The binder covers a helical patch on an ABM domain-containing protein from Bacteroidota, along with neighbouring loops. This surface mixes hydrophobic side chains with polar and charged ones.

Target sequence: MEKKVDTRGTVMAMATYKAKPGNEAALMQLVEKHLPALRELGLATDKTNYVAQAKDGTIIEVFEWTSTSAISAAHQHPAISAIWEKMILIGEFPPISTLAETQRPFPGFAMIG

Starting binder, a 63-residue minibinder: MRKIETLEDLEEYLKEKGYEESFEEYYKKGMLASFFFQLYEATGDDELFQEVFNVIRKILENQ

Co-folded model of the target and the binder:
Amino acid sequence: MEKKVDTRGTVMAMATYKAKPGNEAALMQLVEKHLPALRELGLATDKTNYVAQAKDGTIIEVFEWTSTSAISAAHQHPAISAIWEKMILIGEFPPISTLAETQRPFPGFAMIG
Amino acid sequence: MRKIETLEDLEEYLKEKGYEESFEEYYKKGMLASFFFQLYEATGDDELFQEVFNVIRKILENQ
């Protein structure tokens, strides 16, 4: 993607993960593996990330891709795809706009991890 | 409004969008999760996101 605004070339990701009932702990373990796996491959930066939880239990992971190309590379990487497959089996990826907190100005989420 | 509930429905949708070969390639590689996220990015069919997700999950559950 070409950018017309002067930016530093990295991409902020805001991912949401909601476990199927009974799979909350398993999903958290997958989320905890996700960013380290991306960093090991050079696809995410080492900058501080945020992991938080909405009132309904949905996990919010905010991190930084090293580039738009890194996003494409992750889609081609079997190890990353394997993590995503496990997430699909035990959870969902609701649009962040469905979270009650986002329906008000100034949403806040409890930090975890 | 289109409904995608079965693998057959998904296959028809993918054929219409021109992604049938990509689906087969990713499926053979065991990378359907990557296919799903790329399809969502490419088509922008937000209303069908959950329906396609549900079919992909069913495929993965039966492997």

Structures and outcomes alike are computed, not measured, with each change judged from a predicted interface. Every swap is in the binder, and each trial is compared with the current lead, initially the starting design.

In the first trial, binder Y26 hydrogen-bonds to target Q76, R57 rests on target I88 near the like-charged K20, and L60 lies against target E85, I88 and L89. Would Y26R, R57Q and L60K strengthen predicted binding? No, it would weaken greatly. The complex cannot be modelled reliably, perhaps because lysine brings charge to a largely hydrophobic contact.

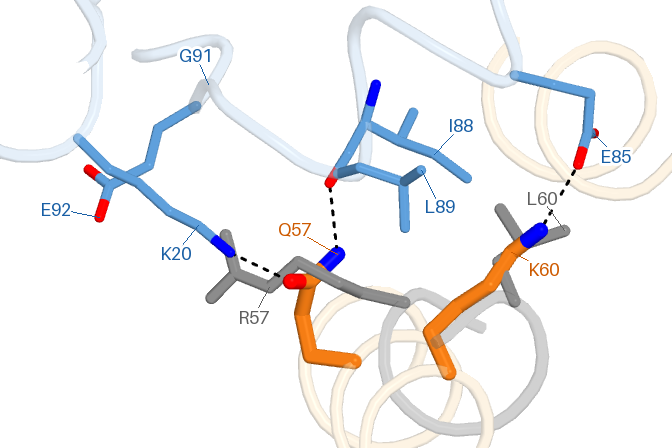
R57Q and L60K near target K20, E85, I88 and L89, with old side chains gray, new ones orange and target residues blue. The close-ups each come from a single predicted structure, whose polar contacts are dashed; only those that persist from model to model count as bonds in the text.

Binder Q38 leans on target H75, Q50 grazes target E92, and L60 meets target I88 and L89. Is the Q38N, Q50L, L60V variant predicted to be a poorer binder? Yes, much poorer. Its placement is uncertain, and the shorter asparagine and valine may not reach their partners.

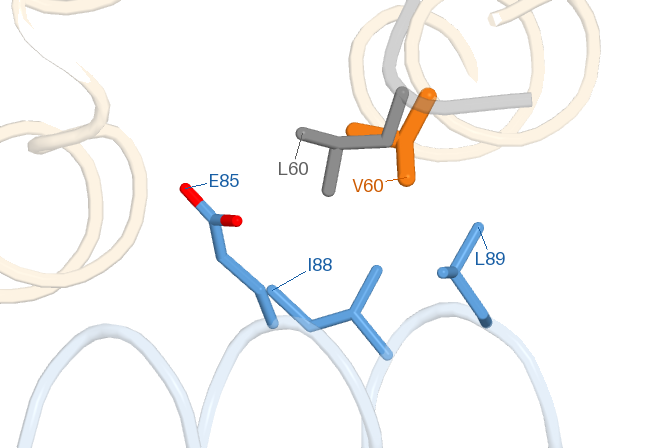
L60V laid onto the earlier pose, beside target E85, I88 and L89.

Binder L32 hydrogen-bonds through its backbone to target E85, F49 brushes target F93, and R57 touches target I88. How do L32H, F49I and R57K change predicted binding? They erode it severely. No dependable pose emerges, so contacts cannot identify the cause.

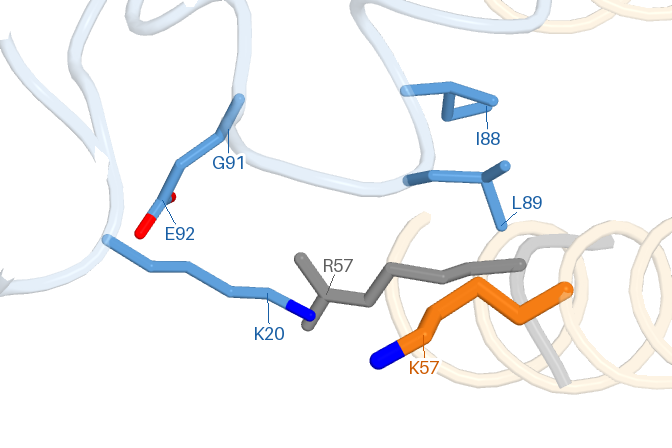
R57K near target K20, I88 and L89.

Binder M31 lies across target Q76, P78 and S81, while Y26, Q38 and R57 meet target Q76, H75 and I88, respectively. What is the verdict on Y26P, M31Q, Q38L and R57K? Very unfavourable, with much weaker predicted binding. The model finds no convincing arrangement; proline may disturb the binder's second helix.

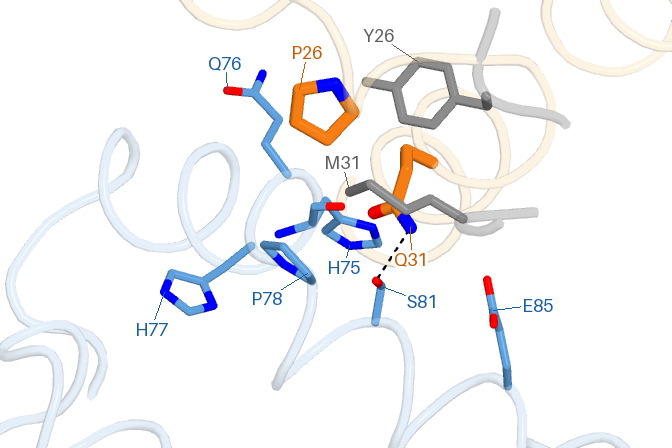
M31Q and Y26P near target Q76, P78 and S81.

Binder A33 nestles against target W84 and E85, F49 skims target F93, F53 covers target I88, E92 and F93, and E61 forms a salt bridge with target K20. Would A33K, F49Y, F53I and E61D strengthen predicted binding? No, it would fall sharply. The pose is unresolved, and lysine may be too long for alanine's niche.

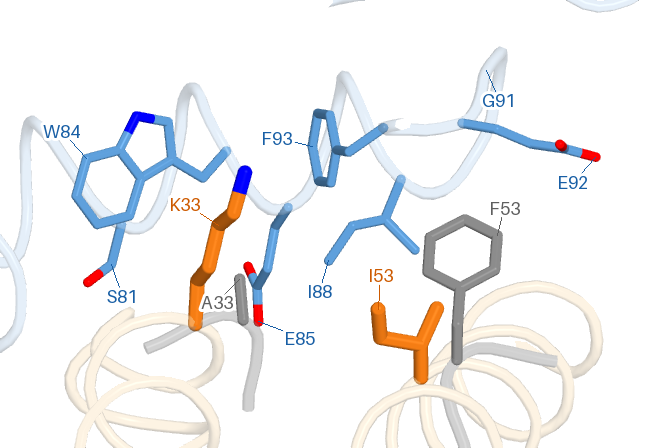
A33K and F53I near target W84, E85, I88 and F93.

Binder L32 bonds to target E85, Q38 rests on target H75, and F49 lightly touches target F93. Is the L32W, Q38R, F49H variant predicted to be a poorer binder? Yes, poorer. W32 keeps the backbone bond and H49 the light touch, but R38 only grazes target H75. Binder Y26 gains packing on target Q76, while M31 leaves target P78 and S81, and S34 loses its bond to that serine. This loosening probably accounts for the decline.

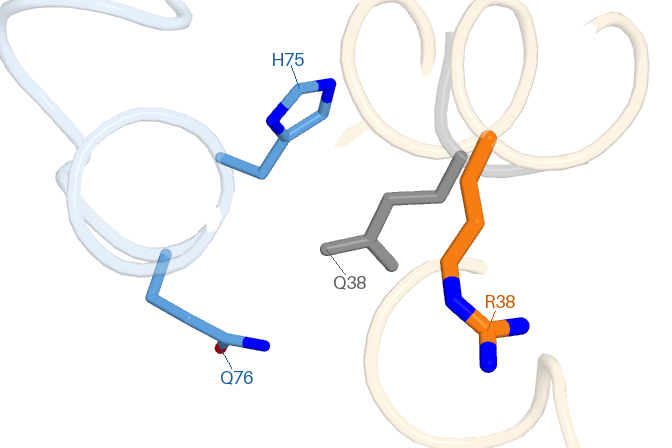
Q38R beside target H75 and Q76.

Binder Y26 bonds to target Q76 and Q38 meets target H75, while E41 and I59 have no steady partners. How do Y26F, Q38W, E41H and I59L change predicted binding? They boost it, and this variant becomes the current lead. F26 gives up the hydrogen bond, only brushing target H75 and Q76, and L59 makes no lasting contact. W38 rests on target H75, and H41 reaches target I71 and H75. Rings around the target histidine plausibly help, though no swap is isolated.

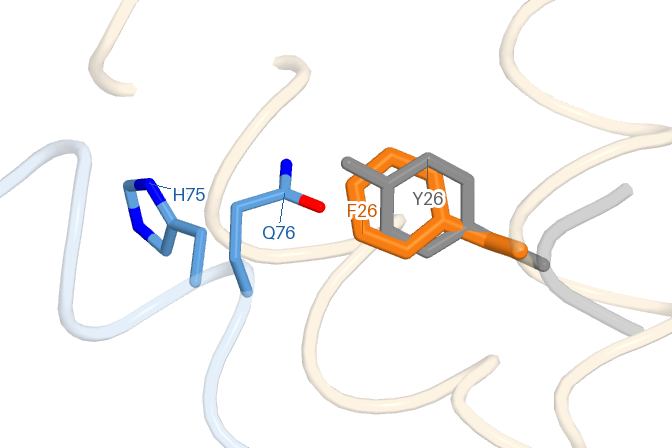
Y26F beside target H75 and Q76.

Binder F26 and K29 skim target Q76, and A33 abuts target W84 and E85. R57 now touches target K20 and I88 and bonds to the backbone of target I88 and G91. What is the verdict on F26Y, K29M, A33V and R57E? Very unfavourable for predicted binding, with no trustworthy pose. Glutamate might seem suited to the nearby lysine, but it cannot donate arginine's hydrogen bonds.

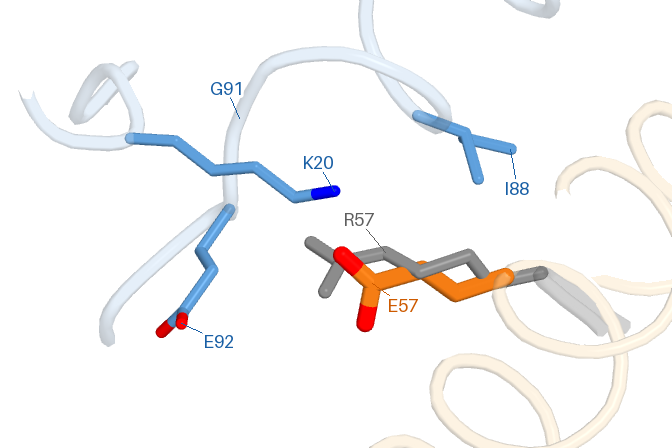
R57E laid onto the earlier pose, near target K20, I88 and G91.

Binder F26 grazes target H75 and Q76, A33 adjoins target W84, and E61 pairs with target K20 and touches L89. Would F26L, A33S and E61F strengthen predicted binding? No, it would weaken greatly. The docking is uncertain; even serine's small hydroxyl may be unwelcome beside the target tryptophan.

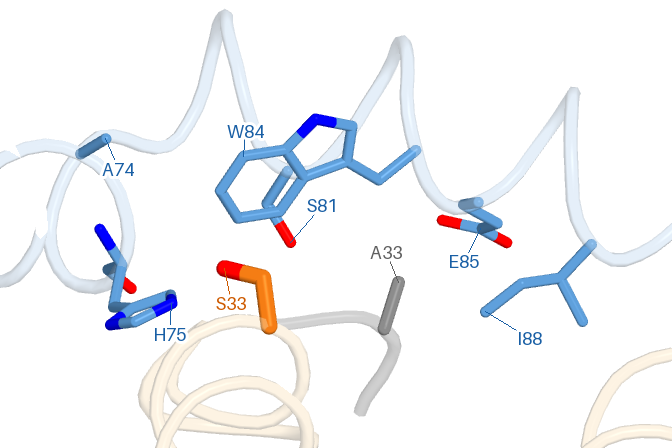
A33S laid onto the earlier pose, near target S81, W84 and E85.

Binder F49 and Q63 brush target F93 and E85, respectively, while L60 and E61 both meet target L89. Is the F49V, L60V, E61M, Q63N variant predicted to be a poorer binder? Yes, far poorer. No reliable complex appears, and valine at binder position 60 is again a suspect.

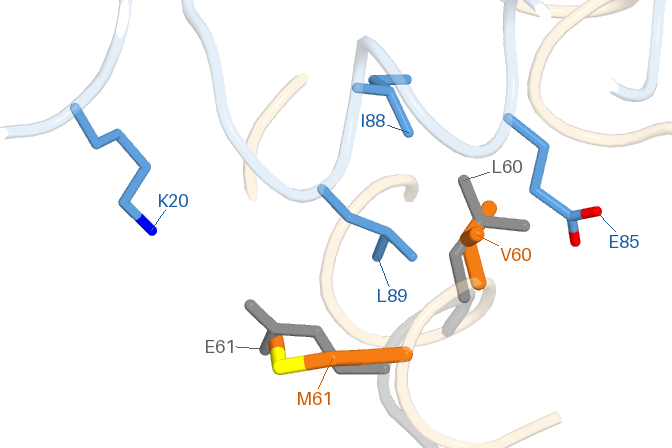
L60V and E61M near target K20, I88 and L89.

Binder F36 skims target I88, F37 lies against target W84, I88 and F93, and R57 and E61 flank target K20. How do F36I, F37Y, R57L and E61V change predicted binding? They erode it severely, leaving the pose in doubt. Tyrosine may push a hydroxyl into hydrophobic surroundings, and leucine cannot replace arginine's bonds.

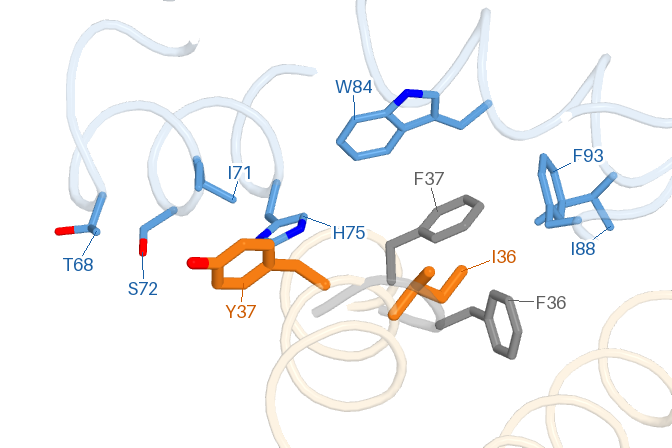
F37Y and F36I laid onto the earlier pose, near target W84, I88 and F93.

Binder A33 sits against target W84 and E85, W38 against target H75, and H41 against target I71 and H75. What is the verdict on A33M, W38H and H41L? Very unfavourable, with much weaker predicted binding and no firm placement. Methionine may crowd the alanine site while the target histidine loses cover.

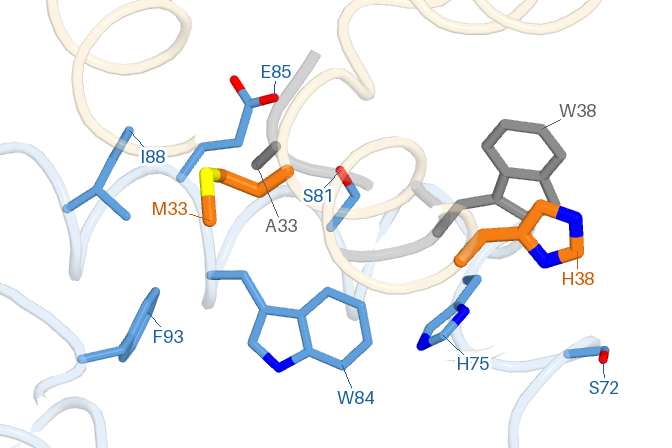
A33M and W38H near target H75, W84 and E85.

Binder K17, D46 and N54 have no steady target contacts. Would K17E, D46E and N54P strengthen predicted binding? Yes, and this variant becomes the current lead. Of the new residues, only E46 reaches the target, grazing P95. Elsewhere, binder S34 gains a backbone bond to target S81 and F49 settles onto target F93, while E61 loses its salt bridge. A subtle repositioning may be responsible, but the contacts do not explain how.

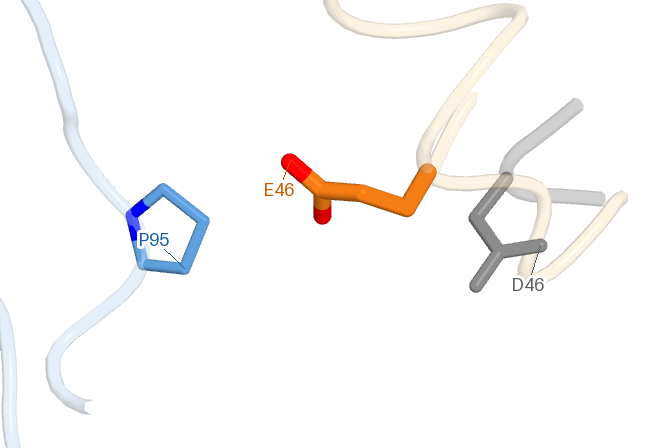
D46E beside target P95.

Binder E21 and K28 lack steady partners, and L60 covers target E85, I88 and L89. Is the E21K, K28E, L60I variant predicted to be a poorer binder? No, it is about equivalent, and the current lead stays. K21 and E28 also lack partners, and binder H41 slips off target H75. I60 keeps leucine's contacts, suggesting that a hydrophobic side chain of equal size suffices.

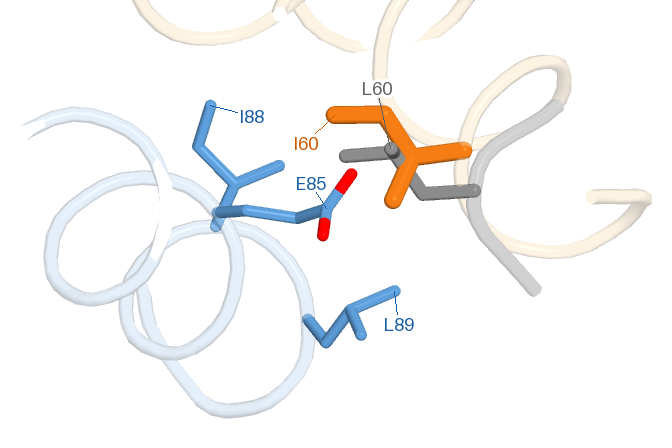
L60I beside target E85, I88 and L89.

Binder F53 spans target I88, E92 and F93, I56 brushes target I88, and E61 rests on target L89. How do F53M, I56M and E61I change predicted binding? They erode it severely. M53 retains only target F93, M56 loses contact, and I61 just grazes target L89. Binder F36 gains packing on target I88, but H41 leaves target H75. Losing the broad phenylalanine ring probably contributes.

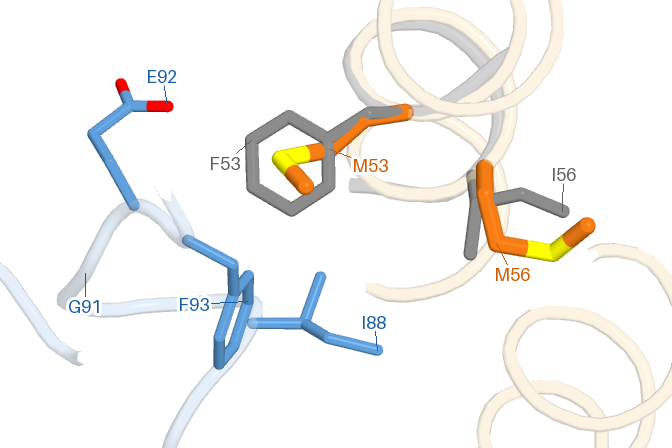
F53M and I56M near target I88, E92 and F93.

Binder M31 stretches over target Q76, H77, P78 and S81, while F37 and L60 both press on target I88. What is the verdict on M31A, F37Y and L60E? Very unfavourable for predicted binding, with no credible pose. Alanine lacks methionine's reach, and glutamate may be repelled by target E85.

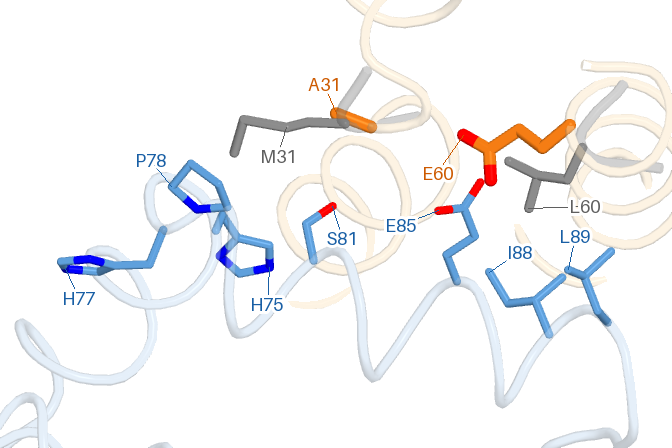
M31A and L60E laid onto the earlier pose, near target P78, E85, I88 and L89.

Binder E46 skims target P95, F49 lies on target F93, and Q63 brushes target E85. Would E46Y, F49D and Q63A strengthen predicted binding? No, it would fall sharply. All three positions lose steady contact, binder S34 loses its backbone bond to target S81, and H41 leaves target H75. Charged aspartate is probably a poor neighbour for the target phenylalanine.

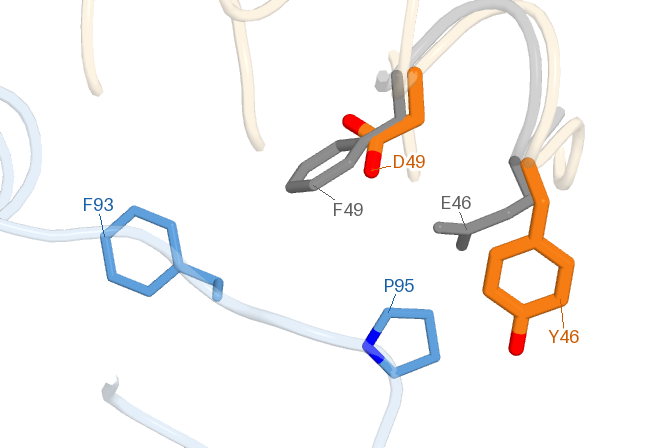
E46Y and F49D near target F93 and P95.

The best design overall comes from trial 13 and carries K17E, Y26F, Q38W, E41H, D46E, N54P and I59L. It is predicted to bind far better than the start, with a confidently modelled interface.

Final binder: MRKIETLEDLEEYLKEEGYEESFEEFYKKGMLASFFFWLYHATGDEELFQEVFPVIRKLLENQ

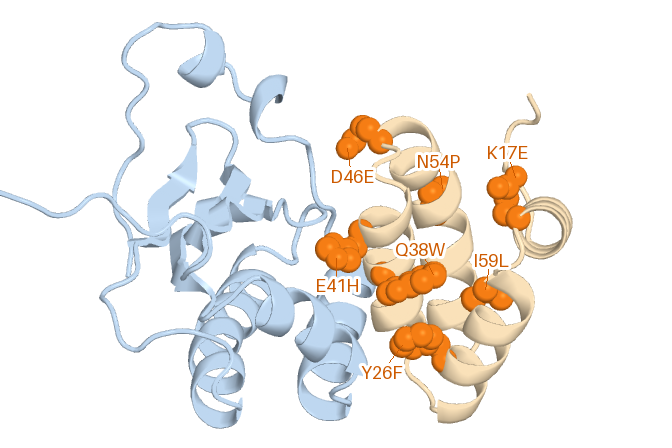
The final complex, with the target pale blue, the binder pale orange and side chains that differ from the start as orange spheres.

What does this target want? Since swaps always come in groups, individual preferences remain inferences. The predictions favor hydrophobic cover for target W84, I88, L89 and F93, supplied by a small alanine at binder position 33, phenylalanines at 37, 49 and 53, and leucine or isoleucine at 60. Around target H75 to S81, they favor binder M31 for reach, S34 for hydrogen bonds, and the rings of W38 and H41. Binder R57 appears worth keeping for its bonds to the target backbone, despite the nearby target K20. Binder E61 rests on target L89, and its salt bridge seems dispensable, although every variant replacing it fares poorly. The predictions argue against enlarging binder position 33, adding a hydroxyl at 37, giving up the rings at 49 and 53, or putting valine or a charge at 60.